Scientist: How does an antibody grip a site where oily side chains on beta strands lie among charged and polar groups? The target is a lipocalin-like domain-containing protein from Capnocytophaga.

Target sequence: MRKLVGLAAVLALMGACSKKNASLEGNWKIGTITVNGKTQPLDDCTQKTYLSFGKDSITYHSFVAFDNCKENISSLAYVATSDSIKVTNELKRIERSHYQIKGDTLTITDEAEIRGQKLVSKVKLIRMTSDK

Starting antibody Fv: VH: QVQLVQSGAEVKKPGASVKVSCKASGYSIFGRSIHWVRQAPGQGLEWMGYIDRLTGIAKYNEKFRGKATMTSDTSASTAYMELSSLRSDDTAVYYCARGIFQLPILFYWGQGTTVTVSS VL: DIVMTQSPSTLSASVGDRVTITCKASQDINEYLAWYQQKPGKAPKLLISDADTLLSGVPSRFSGSGSGTEFTLTISSLQPDDFATYFCQQYLKGPATFGQGTKLEIK

A model of the two together, with the target as the first chain:
Amino acid sequence: MRKLVGLAAVLALMGACSKKNASLEGNWKIGTITVNGKTQPLDDCTQKTYLSFGKDSITYHSFVAFDNCKENISSLAYVATSDSIKVTNELKRIERSHYQIKGDTLTITDEAEIRGQKLVSKVKLIRMTSDK
Amino acid sequence: QVQLVQSGAEVKKPGASVKVSCKASGYSIFGRSIHWVRQAPGQGLEWMGYIDRLTGIAKYNEKFRGKATMTSDTSASTAYMELSSLRSDDTAVYYCARGIFQLPILFYWGQGTTVTVSS
Amino acid sequence: DIVMTQSPSTLSASVGDRVTITCKASQDINEYLAWYQQKPGKAPKLLISDADTLLSGVPSRFSGSGSGTEFTLTISSLQPDDFATYFCQQYLKGPATFGQGTKLEIK
Repeated sequence: MRKLVGLAAVLALMGACSKKNASLEGNWKIGTITVNGKTQPLDDCTQKTYLSFGKDSITYHSFVAFDNCKENISSLAYVATSDSIKVTNELKRIERSHYQIKGDTLTITDEAEIRGQKLVSKVKLIRMTSDK
Repeated sequence: QVQLVQSGAEVKKPGASVKVSCKASGYSIFGRSIHWVRQAPGQGLEWMGYIDRLTGIAKYNEKFRGKATMTSDTSASTAYMELSSLRSDDTAVYYCARGIFQLPILFYWGQGTTVTVSS
Repeated sequence: DIVMTQSPSTLSASVGDRVTITCKASQDINEYLAWYQQKPGKAPKLLISDADTLLSGVPSRFSGSGSGTEFTLTISSLQPDDFATYFCQQYLKGPATFGQGTKLEIK
């Protein structure tokens, strides 16, 4: 009984901890944005932006100075692998972004090529605590 | 790969309307918005607004409220801007562009569409 | 709306010159200012964001500085490819607004 309870508790704790730390689901506050390694400053409104990852959708809670810092909500369906977020565009083509979770930090990386120049964008987000 | 390809030049009479297209293939989970910027002959640049290509929700510069209508066709990966009740001072080059998030830090630009309004 | 005022409107210079273009905002925009280059018949090209941050691939002879209400774009040693029109743009508050532009011409 103690071995089964310990195994179930260990699996539940390890599963819950691993799922929480490695899982995309949850709320993620925008931290830093870089373009080709150059950090972009964010105004106070934009810094409030967060993404809510559900089971099959991403909900954007945008707060942008150009909209008088009002919350603007939009959603996008997604599928994730162990290292990629996939979204289906308007032409039913898959757009991929690489992601990595380290502790409470989610890093999403996009690469694009424009007129022979490579553009690498990275967004780091911080997992939001439910206590706030 | 991200590309912004706009429709060709238009010549219109006063009172007509025009619909400029911007085919915008590809997006990231952070870069769905298409911004519109106008440049009258020999003049500077004016930001007209943006549209979220996926949801169809647009935000307008108040100066262009009622003049410009921004829409999207998700099946064609194309954003549109329609100008109504054209006047000669609507003669300009109209650009679509992408920013970072919804911020108008415009790092990808279409080639521009010249709209000429003359009697 | 935040009015962006550029000076000079036209600047004549020779290859090798150091040139400076000024942009003034009608109110405090912190560092949320971009610089664009536009050549005749082409779309603008982003050079600098955040007042001083060069976009990748932009030559190091370009630099930006300033905060608050006064900003400068400097080209340290002018090259033939740099003759163009330059625009500043604020993105702190909507609507985003541009300066009227500075045409940099060969002397």

Colleague: All structures and binding outcomes here are computed predictions, not measurements. Numbering is sequential along each chain, and antibody residues are labelled heavy or light.

Scientist: The first candidate is heavy I57→G + heavy K59→E, in CDR-H2. The isoleucine has no lasting contact, while the lysine touches target F66 and forms a salt bridge with target D67. What happens to binding?

Colleague: Predicted binding increases greatly, and both mutations carry forward. The glycine makes no steady contact, and the glutamate keeps target F66 without the bridge. Contacts appear elsewhere with target A112 and Q117, but the local changes don't explain the gain.

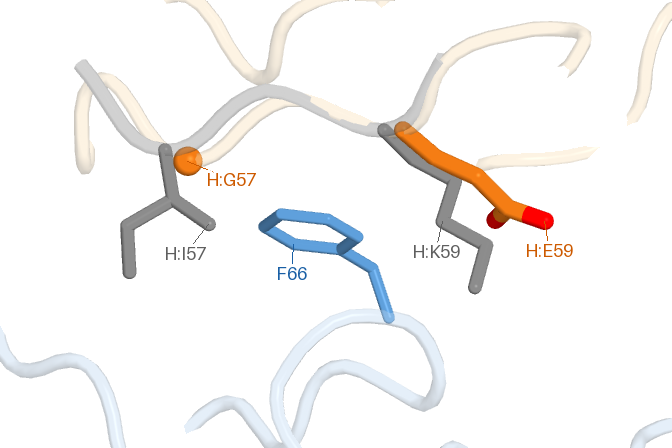
Heavy I57→G + heavy K59→E with target F66, the old binder overlaid on the new pose; old side chains are gray, new ones orange and target residues blue. Here and below, any dashes link polar atoms that lie close in one sampled model; a bond that most other predictions lack is treated as absent in the text.

Scientist: In CDR-H1, heavy S28 hydrogen-bonds to target D110, and heavy I29 sits against target I58, Y60 and I108. Heavy E59 touches target F66. Is heavy S28→G + heavy I29→L + heavy E59→K likely to gain or lose affinity?

Colleague: It is predicted to lose a great deal. The pose shifts, the glycine loses the hydrogen bond, the leucine meets target I85, V87, S97 and I108, and the lysine finds no steady partner. This candidate alone cannot assign the blame.

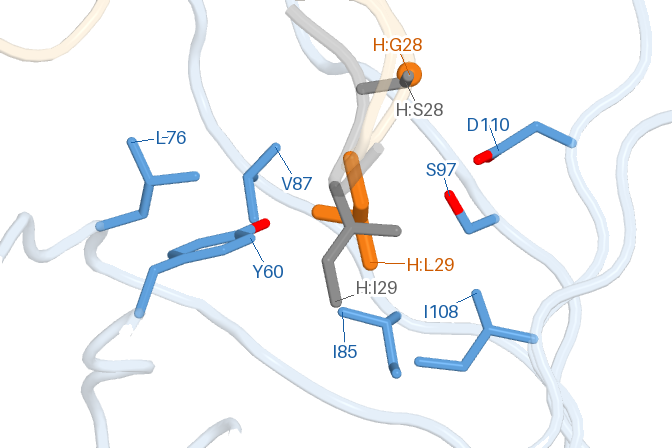
Heavy S28→G + heavy I29→L, with target Y60, I85, V87, I108 and D110.

Scientist: Is binding lower or higher after heavy G26→T + heavy S28→M? The CDR-H1 glycine grazes target E95, and the serine bonds to target D110.

Colleague: Lower, by prediction. The threonine only brushes target N89 and E95. The methionine rests on target D110 without a hydrogen bond, probably a poor exchange beside a carboxylate.

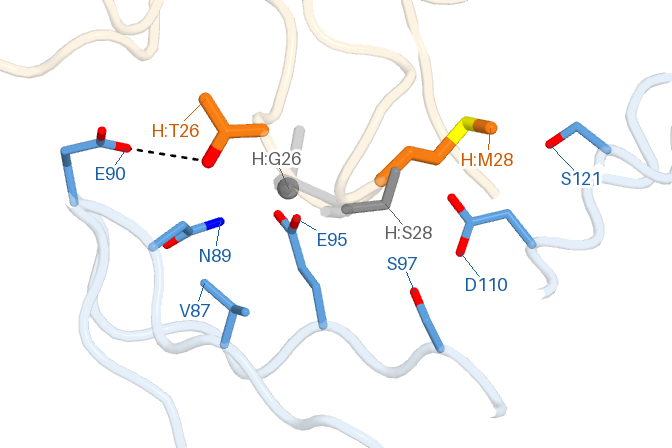
Heavy G26→T + heavy S28→M, with target N89, E95 and D110.

Scientist: What does heavy S28→Y + light T53→N + light S56→D do to the strength of the complex? Besides the serine bonded to target D110, it replaces two CDR-L2 residues: light T53 hydrogen-bonds to target K38, and light S56 pairs backbones with target K118.

Colleague: It weakens the modelled complex sharply, leaving no reliable pose to inspect. Tyrosine may be too bulky there, but either light mutation could contribute.

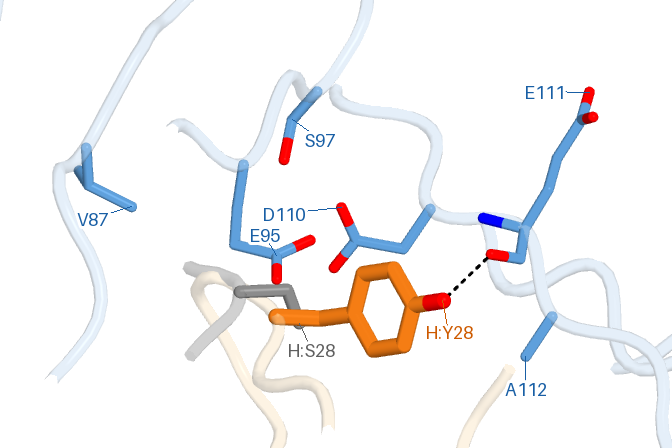
Heavy S28→Y, with target E95, S97 and D110.

Scientist: Would binding suffer with heavy I29→G + light Y32→I + light D50→Y? Heavy I29 contacts target I58, Y60 and I108. Light Y32, in CDR-L1, lies on target Q40 and P41 and bonds to target T39's backbone. Light D50, in CDR-L2, touches target K38 and bonds to target Q40.

Colleague: Yes, predicted binding suffers badly, and the pose moves. The glycine and new isoleucine hardly reach the target, though the new tyrosine meets target P41. Lost hydrophobic packing and hydrogen bonds plausibly both count.

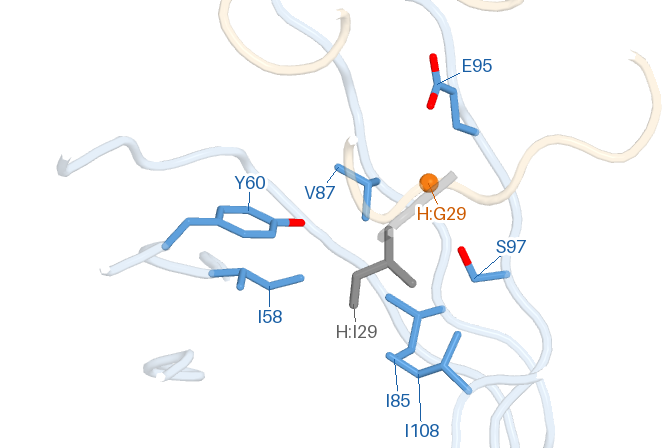
Heavy I29→G, with target I58, Y60 and I108.

Scientist: Suppose I introduce heavy Y108→R + light S49→K. The CDR-H3 tyrosine lies against target A112 and I114, and the framework serine skims target V35. What happens to binding?

Colleague: Computed binding decreases steeply, with no trustworthy pose. Placing charges beside nonpolar side chains is a possible cause.

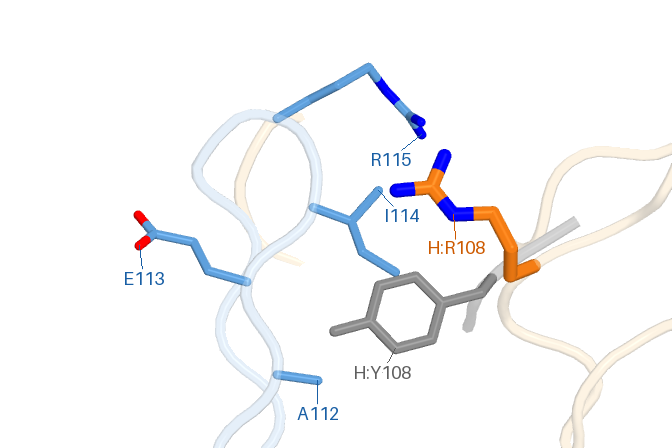
Heavy Y108→R, with target A112, E113, I114 and R115.

Scientist: Assess heavy S28→G + heavy I29→L + light G94→S. The heavy serine bonds to target D110, the isoleucine contacts target I58, Y60 and I108, and the CDR-L3 glycine has no stable contact.

Colleague: It is predicted to gain affinity and becomes the best design so far. Heavy G28 only grazes the target, but heavy L29 nestles against target I85, V87, S97 and I108, its backbone bonding to target Y60 and D110. Light S94 finds no steady partner. The same heavy pair fares badly alongside heavy E59→K, which implicates that lysine, although light S94 could also help indirectly.

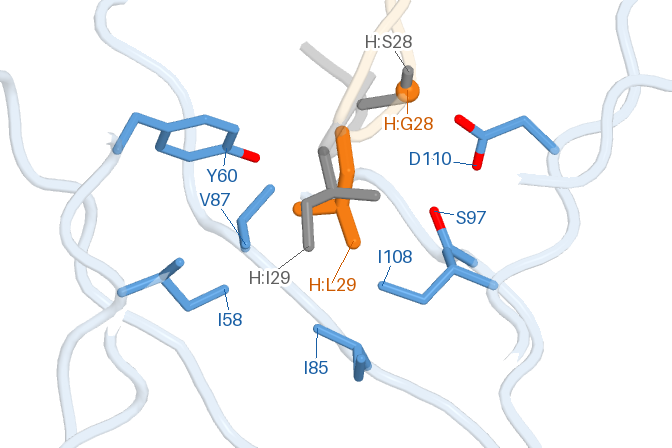
Heavy S28→G + heavy I29→L, with target Y60, I85, V87, S97, I108 and D110.

Scientist: Is binding lower or higher after heavy G57→Q + light S49→I? The glycine brushes target V64 and N72, and the serine now has no persistent contact.

Colleague: Predicted binding is lower. The glutamine does engage target V64 and N72, and the isoleucine target V35, but heavy L54 loses its backbone bond to target S74. The added bulk may displace CDR-H2.

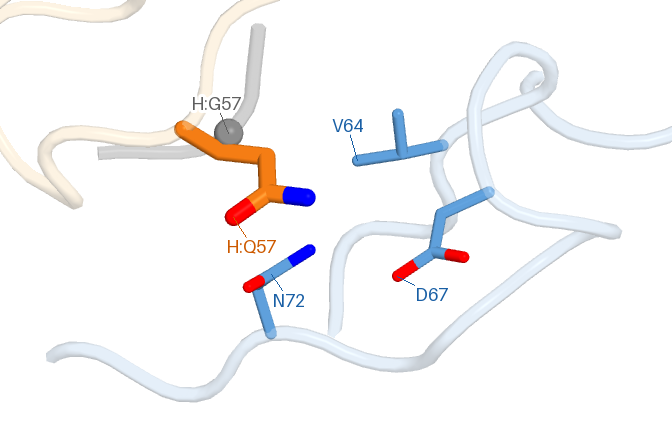
Heavy G57→Q, with target V64, D67 and N72.

Scientist: In CDR-H1, heavy F30 contacts target L51, Y60, I108 and V123, and heavy R32 hydrogen-bonds to target Y60. In CDR-L2, light D52 forms a salt bridge with target K38. What does heavy F30→Y + heavy R32→F + light D52→E do to the complex?

Colleague: It strengthens it in the prediction, and all three carry forward. The tyrosine keeps target I108 and V123 while hydrogen-bonding to target S121 and the backbones of target D110 and S121. The phenylalanine lies against target Y60 and L76, the glutamate loses steady contact, and heavy R98 gains a salt bridge to target D110. The rings seem suited to this patch, with a hydroxyl serving its polar groups, but no mutation is isolated.

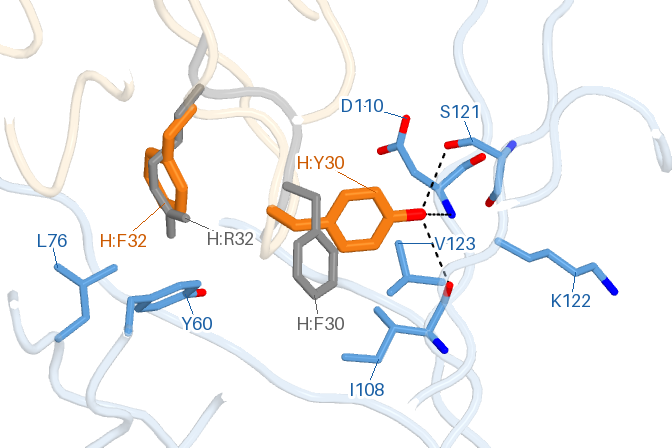
Heavy F30→Y + heavy R32→F, with target Y60, L76, D110 and S121.

Scientist: Would binding suffer with heavy Y30→F + heavy F32→R + light Y91→Q? That reverses those two heavy mutations and replaces a CDR-L3 ring resting on target P41.

Colleague: Yes, it is expected to suffer. The phenylalanine packs without the tyrosine's hydrogen bonds, the arginine bonds to target Y60 but leaves target L76, and the glutamine scarcely reaches target P41. Any of these losses could matter.

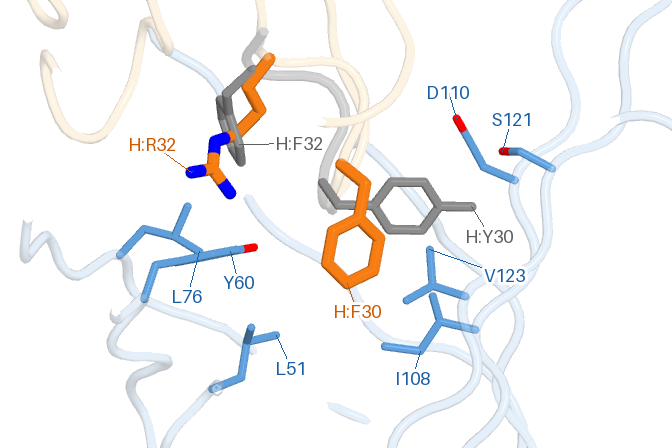
Heavy Y30→F + heavy F32→R, with target Y60, L76, D110 and S121.

Scientist: What happens with just heavy F32→R + light Y91→Q, replacing the rings on target Y60, L76 and P41?

Colleague: Modelled binding still decreases relative to the best design so far. The arginine touches only target Y60, and the glutamine grazes target P41. Since heavy Y30 stays, at least one of the two replaced rings apparently matters.

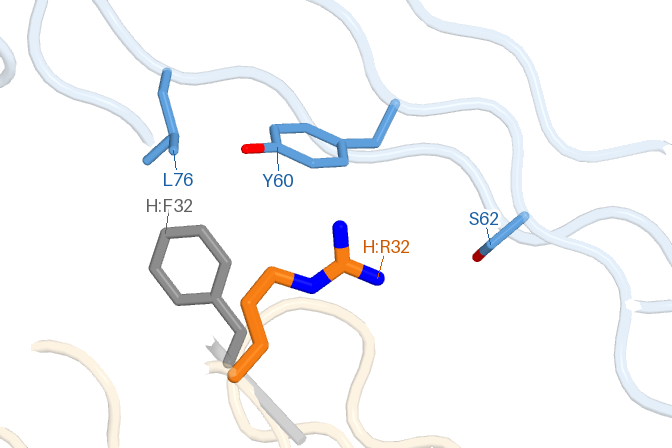
Heavy F32→R, with target Y60, S62 and L76.

Scientist: Is heavy L54→M + heavy Y108→L + light S56→G likely to gain or lose affinity? The CDR-H2 leucine contacts target Y60, S74 and L76. The tyrosine covers target A112 and I114 and bonds to target E113's backbone, while the serine pairs backbones with target K118.

Colleague: The prediction is a loss. The methionine keeps most contacts and the glycine bonds to target R115 instead, but heavy L108 has no steady partner, and heavy F32 leaves target Y60 and L76. Leucine may lack the tyrosine's reach, and it has no hydroxyl.

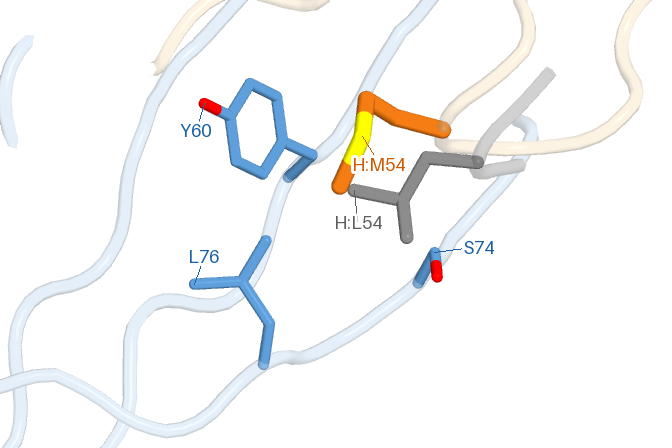
Heavy L54→M, with target Y60, S74 and L76.

Scientist: Is binding lower or higher after heavy Q102→K + heavy F107→E + light D50→Y? In CDR-H3, the glutamine meets target L42, D43 and T46, and the phenylalanine spans target A112 to I114 and Q117 to L119. The aspartate engages target K38 and Q40.

Colleague: Much lower, as computed, with no dependable pose. Putting a carboxylate against target I114 and L119 is probably costly, though light D50→Y also appears in an earlier large loss.

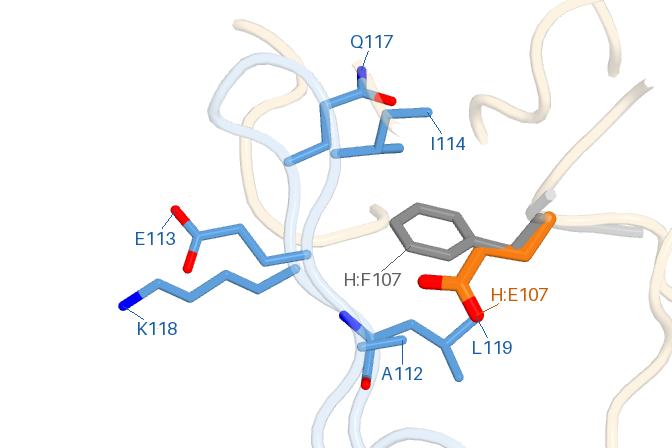
Heavy F107→E overlaid on the earlier design's pose, with target I114, Q117, K118 and L119.

Scientist: What does heavy Y27→T + heavy Y108→K + light L55→W do to the complex? Heavy Y27, in CDR-H1, bonds through its backbone to target E95, heavy Y108 holds target A112 to I114, and the CDR-L2 leucine skims target N36, K118 and L119.

Colleague: It weakens it greatly in the prediction. The tryptophan settles on target L119, but the threonine merely brushes target E95 and the lysine disengages. The salt bridge from heavy R98 to target D110 also goes. These losses probably outweigh the added packing.

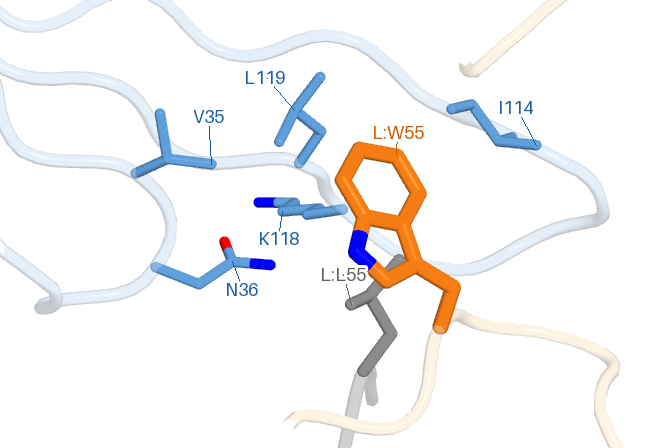
Light L55→W, with target N36, K118 and L119.

Scientist: Which design comes out best?

Colleague: The one with heavy S28→G + I29→L + F30→Y + R32→F + I57→G + K59→E and light D52→E + G94→S. It is predicted to bind far better than the start, with a confidently modelled interface.

Its sequence: VH: QVQLVQSGAEVKKPGASVKVSCKASGYGLYGFSIHWVRQAPGQGLEWMGYIDRLTGGAEYNEKFRGKATMTSDTSASTAYMELSSLRSDDTAVYYCARGIFQLPILFYWGQGTTVTVSS VL: DIVMTQSPSTLSASVGDRVTITCKASQDINEYLAWYQQKPGKAPKLLISDAETLLSGVPSRFSGSGSGTEFTLTISSLQPDDFATYFCQQYLKSPATFGQGTKLEIK

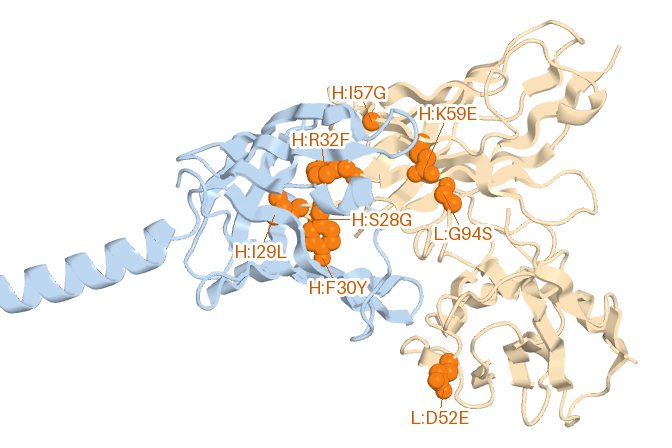
The whole final complex, target pale blue and binder pale orange, with side chains that differ from the start as orange spheres.

Scientist: What does this target want from a binder?

Colleague: The mutations come in groups, so individual preferences are inferences. On the target's strands, the predictions favor an aliphatic side chain at heavy 29, a hydrogen-bonding tyrosine at heavy 30 and phenylalanine at heavy 32. They favor keeping heavy F107 and Y108 around target I114, light Y32 and Y91 on target P41, and light D50 beside target K38 and Q40. Small residues suit heavy 28 and 57, and glutamate fares better than lysine at heavy 59, for reasons the contacts leave unclear. They disfavor stripping the side chain from heavy 29, putting charges at heavy 107 or 108, and adding bulk that gains contact at the expense of hydrogen bonds.